User: The target is the flagellar assembly factor FliW: MPVTDEPTPDVHAIRFPEGIPGFPHLTEFTLVEIVENGAFQLLQSLEDPDVAMVVCVPWLFFPDYAPELSDDDRDAIGLDRPEDAVVFCPVTLEPDANRVHLNLMGPFVVHRETLIGRQVVLAESGHPLRATVDLETV

The starting nanobody is: QVQLQESGGGLVQAGGSLRLSCVASGRTFSNIVFVWFRQAPGKERKFVAAILGTLPNYAESVKGRFTISRDNAKNTVHLQMNSLKPEDTAVYYCHSSDDSGTFSYWGKGTQVTVSS

Modelled complex:
Amino acid sequence: MPVTDEPTPDVHAIRFPEGIPGFPHLTEFTLVEIVENGAFQLLQSLEDPDVAMVVCVPWLFFPDYAPELSDDDRDAIGLDRPEDAVVFCPVTLEPDANRVHLNLMGPFVVHRETLIGRQVVLAESGHPLRATVDLETV
Amino acid sequence: QVQLQESGGGLVQAGGSLRLSCVASGRTFSNIVFVWFRQAPGKERKFVAAILGTLPNYAESVKGRFTISRDNAKNTVHLQMNSLKPEDTAVYYCHSSDDSGTFSYWGKGTQVTVSS
Repeated sequence: MPVTDEPTPDVHAIRFPEGIPGFPHLTEFTLVEIVENGAFQLLQSLEDPDVAMVVCVPWLFFPDYAPELSDDDRDAIGLDRPEDAVVFCPVTLEPDANRVHLNLMGPFVVHRETLIGRQVVLAESGHPLRATVDLETV
Repeated sequence: QVQLQESGGGLVQAGGSLRLSCVASGRTFSNIVFVWFRQAPGKERKFVAAILGTLPNYAESVKGRFTISRDNAKNTVHLQMNSLKPEDTAVYYCHSSDDSGTFSYWGKGTQVTVSS
């Protein structure tokens, strides 16, 4: 019996009750994998097709990344255990270069089971706003 | 400021092929990410394929049949659609994100119709 269960890209319905920056009224999003290893995904509004952003799983490129959430952030998400957190970072694109920049200061944090999340701000942590990833290393 | 224009749609019999193109124009070079979506009548817009730099990904329903590629010199992305099925019938939209990563641009769509 072949044991090759390749995970398919799934659409994950995620709720941000407070919205996202610039779009406080857009609260329902989906994730679409845009590379095979899942490192980069498209966070697409289910409510406004013109709103989407590229996000990245930060530990694949920055294994020492250690975001610490405030009590307020943990309460808003309902996050009791750190292993229940799913973390992805906004990405900006560098034109004409095969590279992107991760916002490690402002990650999205989502509860793995409830799919409720928020964008948190780690301004006093020293995490960079623009951490560079060369797409040739993906 | 960035404009996306799709072309290459049309009517084709099941089992046939079409090649879609999306040309990005404008003053920005933020088009490192291209995504194809499709929307059948009365249905929600669904992911088809994406290319980030040179790295492609596909919806499961099109893997092995569709191939996304890009020509950076022409600022164009292509979707080669082989072994087309009636369920592939939809308006196909090209999508790209700007360099801020928050705002996106959509083409006006190109109709693909696959007859049985």

Where do they meet?

Advisor: With each chain numbered sequentially, the binder's CDR1 lies against target L93 and L135, CDR2 covers the hydrophobic target residues I34, V35 and F40, and CDR3 reaches target F23, D50 and L93. All structures and outcomes here are computed, with no experimental support.

User: Binder N57 hydrogen-bonds to target E33's backbone and touches I34 and V35, while binder S100 grazes target V91 and T92. What do N57L and S100N do together?

Advisor: The variant scores below the starting design, which remains the running best. No reliable pose emerges. Leucine cannot make asparagine's side-chain hydrogen bond, but either mutation could be responsible.

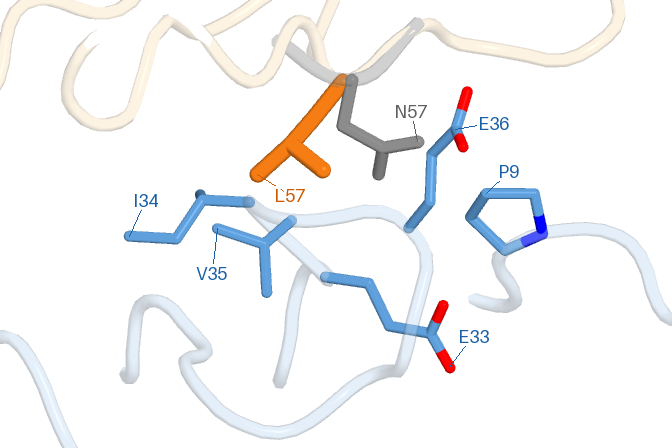
N57L overlaid on the earlier pose near target E33, I34 and V35, with the old side chain gray, the new one orange and target residues blue. Each close-up shows one of several predicted models, with close polar atoms joined by dashes; the description keeps to bonds found in a majority of the models.

User: Binder A50 rests against target I34. What about A50W?

Advisor: It is predicted to bind worse, and its placement is uncertain. Tryptophan probably needs more room than this alanine site offers.

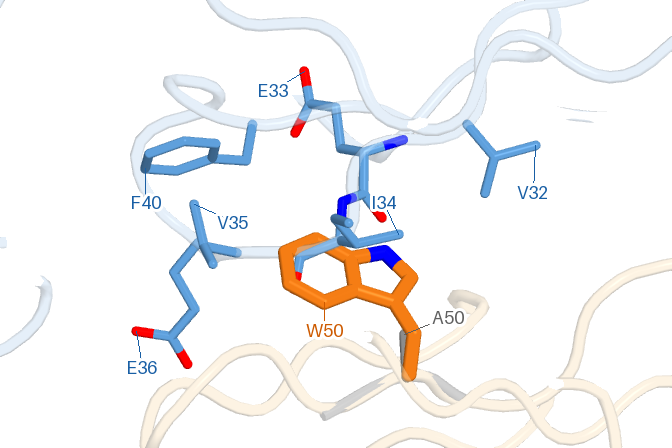
A50W overlaid on the earlier pose near target V32, I34 and F40.

User: Binder S30 only brushes target L93 and P95. How does S30R fare?

Advisor: It scores about level with the running best and is not kept. Arginine meets target P95, and target E36 gains a backbone hydrogen bond from binder N57 and a salt bridge with binder K63. Packing lost elsewhere against target L93, P95 and L135 may offset those gains.

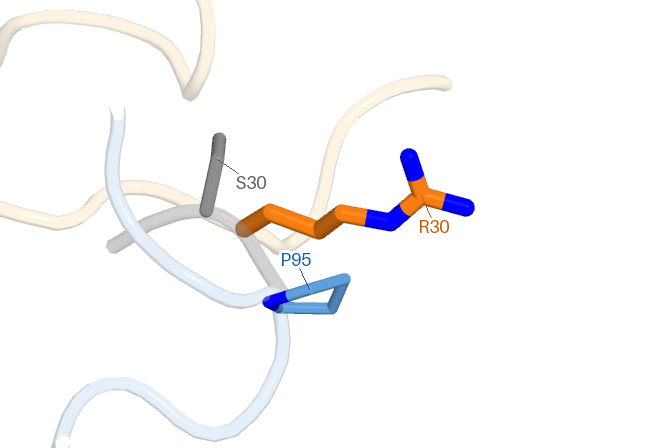
S30R beside target P95.

User: Binder I32 contacts target L93, N98 and L135, and binder G101 skims target A52, M53, V54 and V91. What about I32Y with G101R?

Advisor: The modelled interface deteriorates, leaving no dependable pose. Both mutations add bulk, so crowding at either site is plausible.

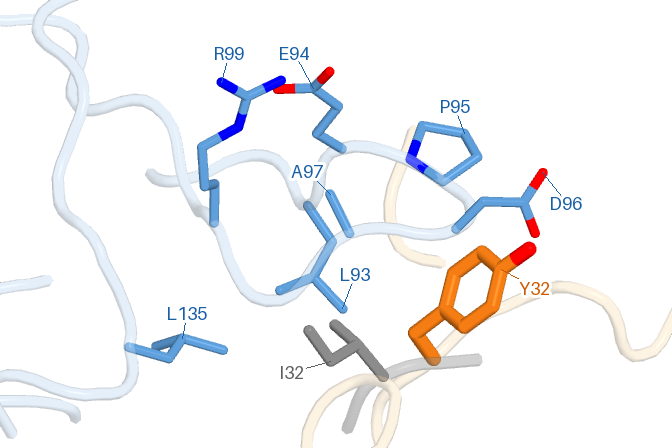
I32Y near target L93, P95 and L135.

User: And I32W at that same site, paired with L55I? Binder L55 lies against target V35 and V138.

Advisor: This pair scores below the running best and cannot be placed reliably. Tryptophan may be too large here, though its effect cannot be separated from the altered branching at binder position 55.

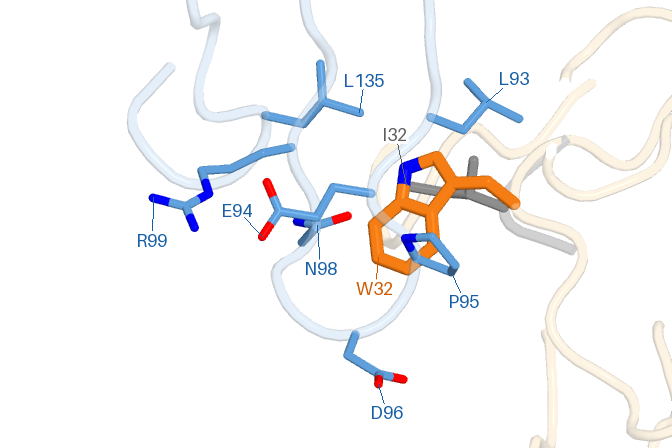
I32W near target L93, N98 and L135.

User: Binder G53 just reaches target N98 and L135. What does G53E do?

Advisor: Predicted binding is worse. There are no trustworthy contacts to explain it, but CDR2 may need glycine's small size or flexibility.

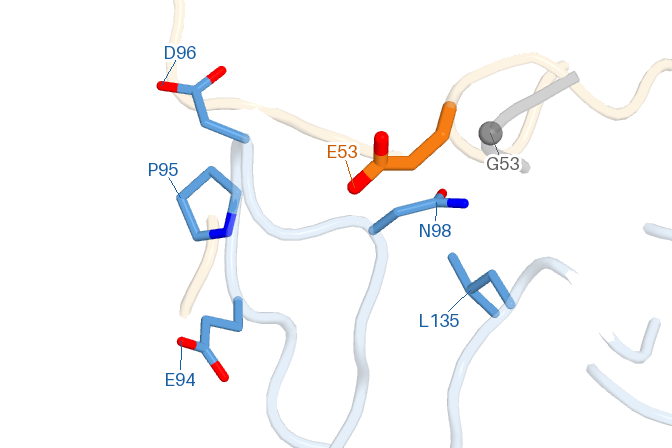
G53E near target D96, N98 and L135.

User: What if N57F alone replaces the asparagine bonded to target E33?

Advisor: The variant scores below the running best, with no settled pose. Phenylalanine could suit hydrophobic target I34 and V35, but losing the hydrogen bond or adding bulk probably costs more.

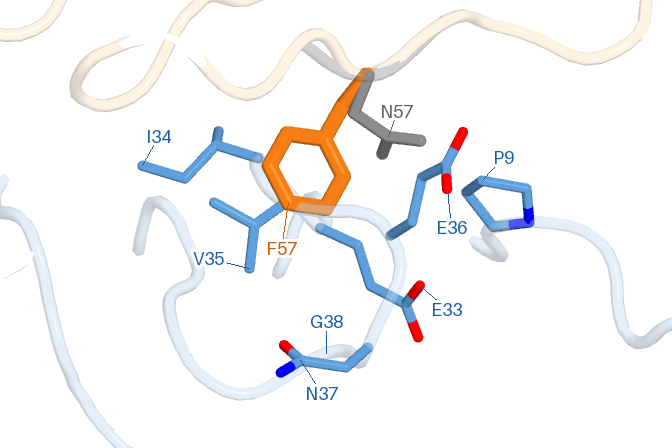
N57F overlaid on the earlier pose near target E33, I34 and V35.

User: And N57Y, which puts a hydroxyl-bearing ring in that spot?

Advisor: It is predicted to bind worse, again without a clear pose. The hydroxyl likely sits too far out to replace asparagine's amide. All the replacements tried here fit a preference for a short polar side chain.

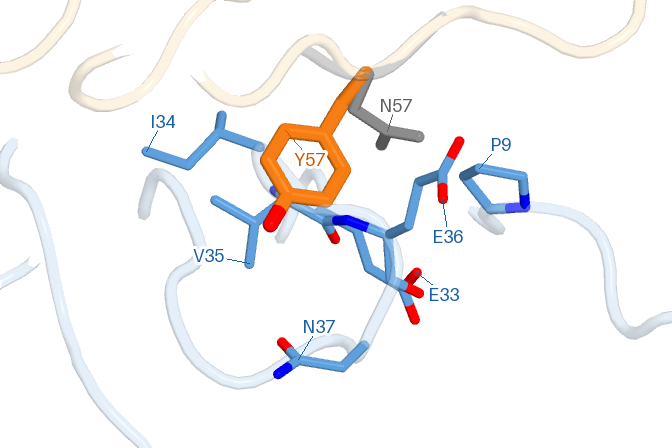
N57Y overlaid on the earlier pose near target E33, V35 and E36.

User: Binder T102 touches target F23, and binder S104 hydrogen-bonds to target D50's backbone. What happens with T102R and S104G?

Advisor: The modelled interface improves greatly, making this the running best. R102 hydrogen-bonds to target P21's backbone and lies along target M53. Binder R102 and F103 both form backbone-to-backbone hydrogen bonds with target A52, as G104 does with target D50. Arginine's reach and glycine's flexibility may let CDR3 settle along the target strand, though neither mutation can be credited alone.

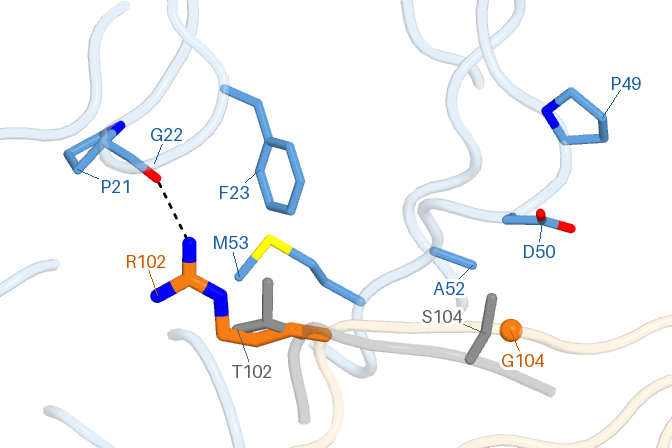
T102R and S104G with target P21, D50, A52 and M53.

User: Besides bonding to target A52, binder F103 leans on target F23. What does F103H do?

Advisor: It scores below the new running best. Histidine still meets target F23, but the backbone bond disappears. The smaller, more polar ring may seat the loop less well.

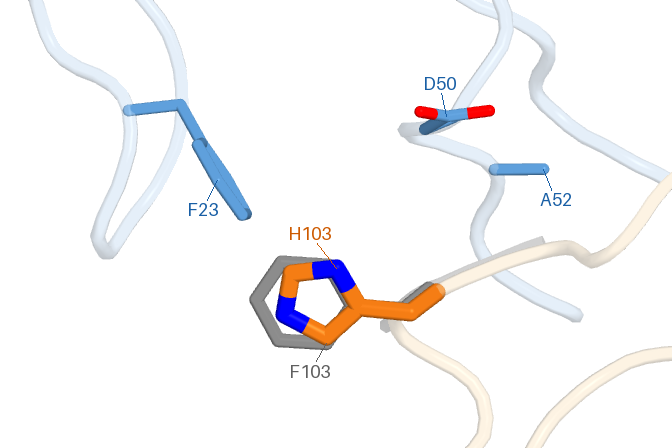
F103H with target F23, D50 and A52.

User: Binder D99 shares a backbone hydrogen bond with target L93, and binder R102 engages target P21, A52 and M53. What about D99A with R102A?

Advisor: The variant is predicted to bind far worse and has no credible pose. Alanine can still form backbone bonds, so the likely loss is arginine's side-chain contacts, aspartate's influence on loop shape, or both.

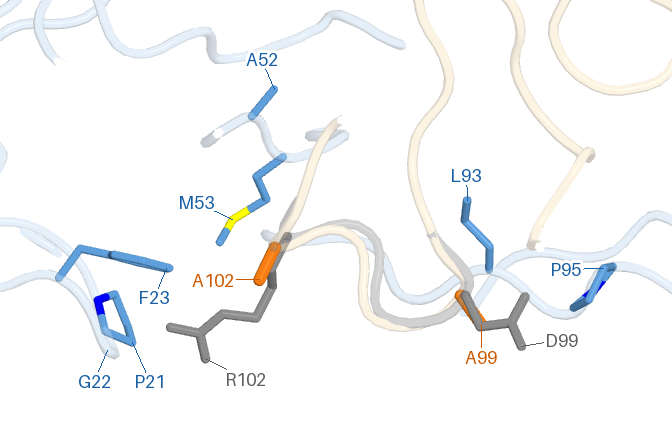
R102A and D99A with target P21, M53 and L93.

User: In the running best, I32 touches target L93, P95, N98 and L135. How does I32L fare?

Advisor: It scores far above the running best and takes its place. Leucine keeps those contacts except target N98. Binder V33 switches from target L93 to I34, and framework F37 gains contact with target V32. Different branching at the same size probably lets this whole face fit more closely, which the aromatic replacements may not allow.

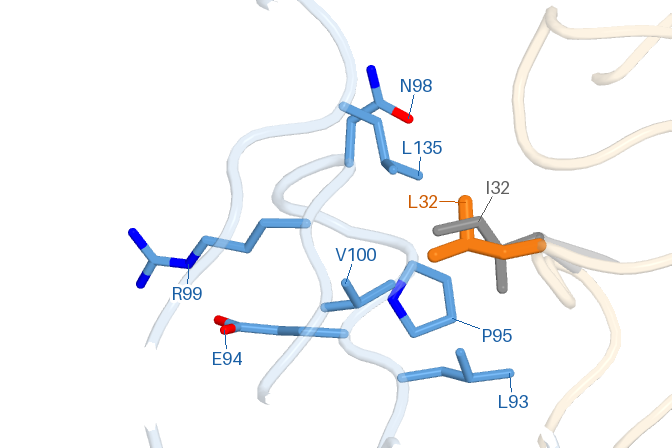
I32L with target L93, P95 and L135.

User: Binder S100 still grazes target V91 and T92, while binder F103 now contacts target F23, V51 and A52. What about S100D with F103T?

Advisor: The modelled interface deteriorates sharply. D100 stays peripheral, T103 scarcely reaches target D50 and A52, and the backbone bonds from binder positions 103 and 101 to target A52 and V54 vanish. Losing phenylalanine is the likelier cause, given F103H, although S100D may contribute.

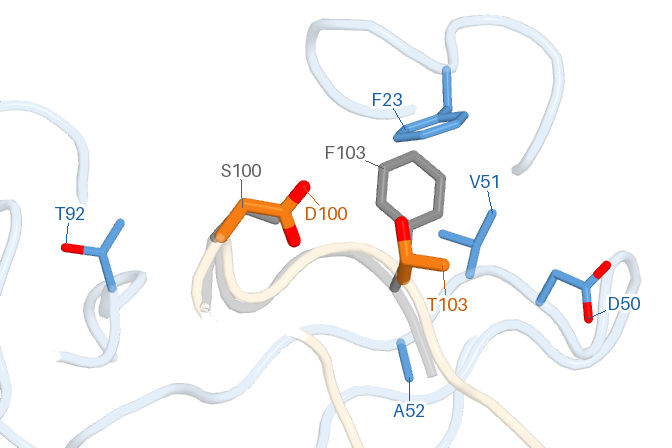
F103T and S100D with target F23, V51, A52 and T92.

User: Binder V33 sits against target I34. What does V33T do?

Advisor: It is predicted to bind far worse. Threonine contacts target L93 instead of I34. Its shape resembles valine's, so the likely problem is a hydroxyl among hydrophobic side chains.

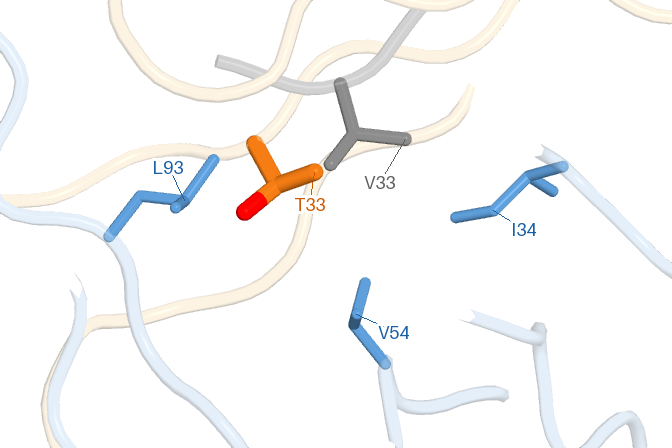
V33T with target I34, V54 and L93.

User: Binder S30 makes only glancing contact with target P95. What about S30K?

Advisor: The modelled interface improves, and this becomes the running best. Lysine rests on target P95, probably through its hydrocarbon stem, and binder P56 gains a backbone-to-backbone bond with target E36. S30R reaches the same proline without a gain, but in a different background, so lysine is not necessarily superior.

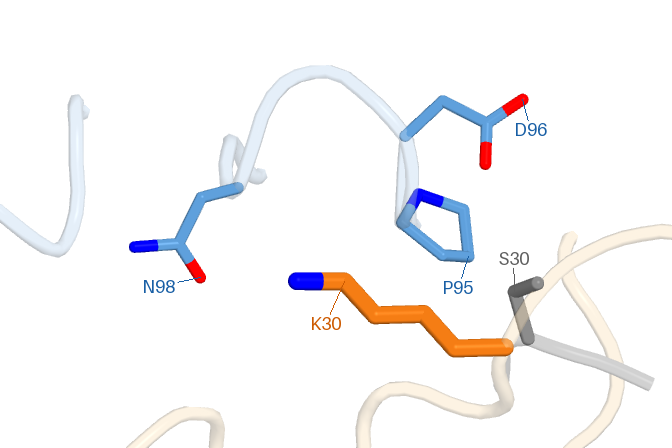
S30K with target P95, D96 and N98.

User: Which design is best overall?

Advisor: It carries S30K, I32L, T102R and S104G, has a confidently modelled interface, and is predicted to bind far better than the start: QVQLQESGGGLVQAGGSLRLSCVASGRTFKNLVFVWFRQAPGKERKFVAAILGTLPNYAESVKGRFTISRDNAKNTVHLQMNSLKPEDTAVYYCHSSDDSGRFGYWGKGTQVTVSS

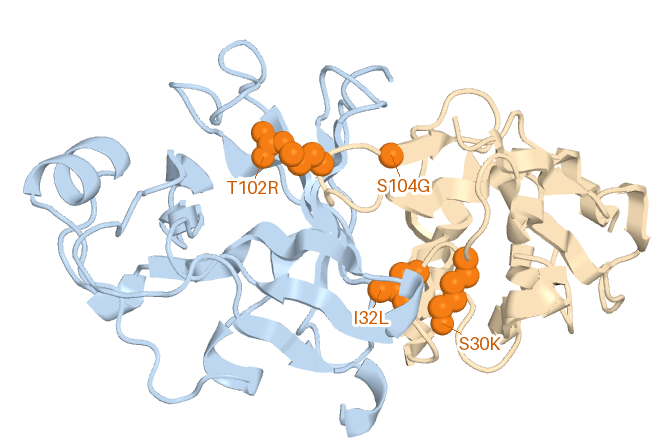
The final complex, with the target pale blue, the binder pale orange and side chains that differ from the start as orange spheres.

User: What does this target want from a binder?

Advisor: The predictions favor a CDR3 that pairs its backbone with target D50, A52 and V54. That goes with long R102 and flexible G104, tested as a pair, and with F103 against target F23 and V51.

They also favor aliphatic binder residues on the hydrophobic patches: L32 against target L93, P95 and L135, and V33 and small A50 against target I34. Binder K30 adds contact with target P95, while short, polar N57 bonds to target E33's backbone.

On the binder, they argue against bulk at 50, glutamate at 53, rings at 57, and more polar replacements for V33 or F103. Large aromatics at 32 also look unfavorable, though that evidence comes only from paired mutations.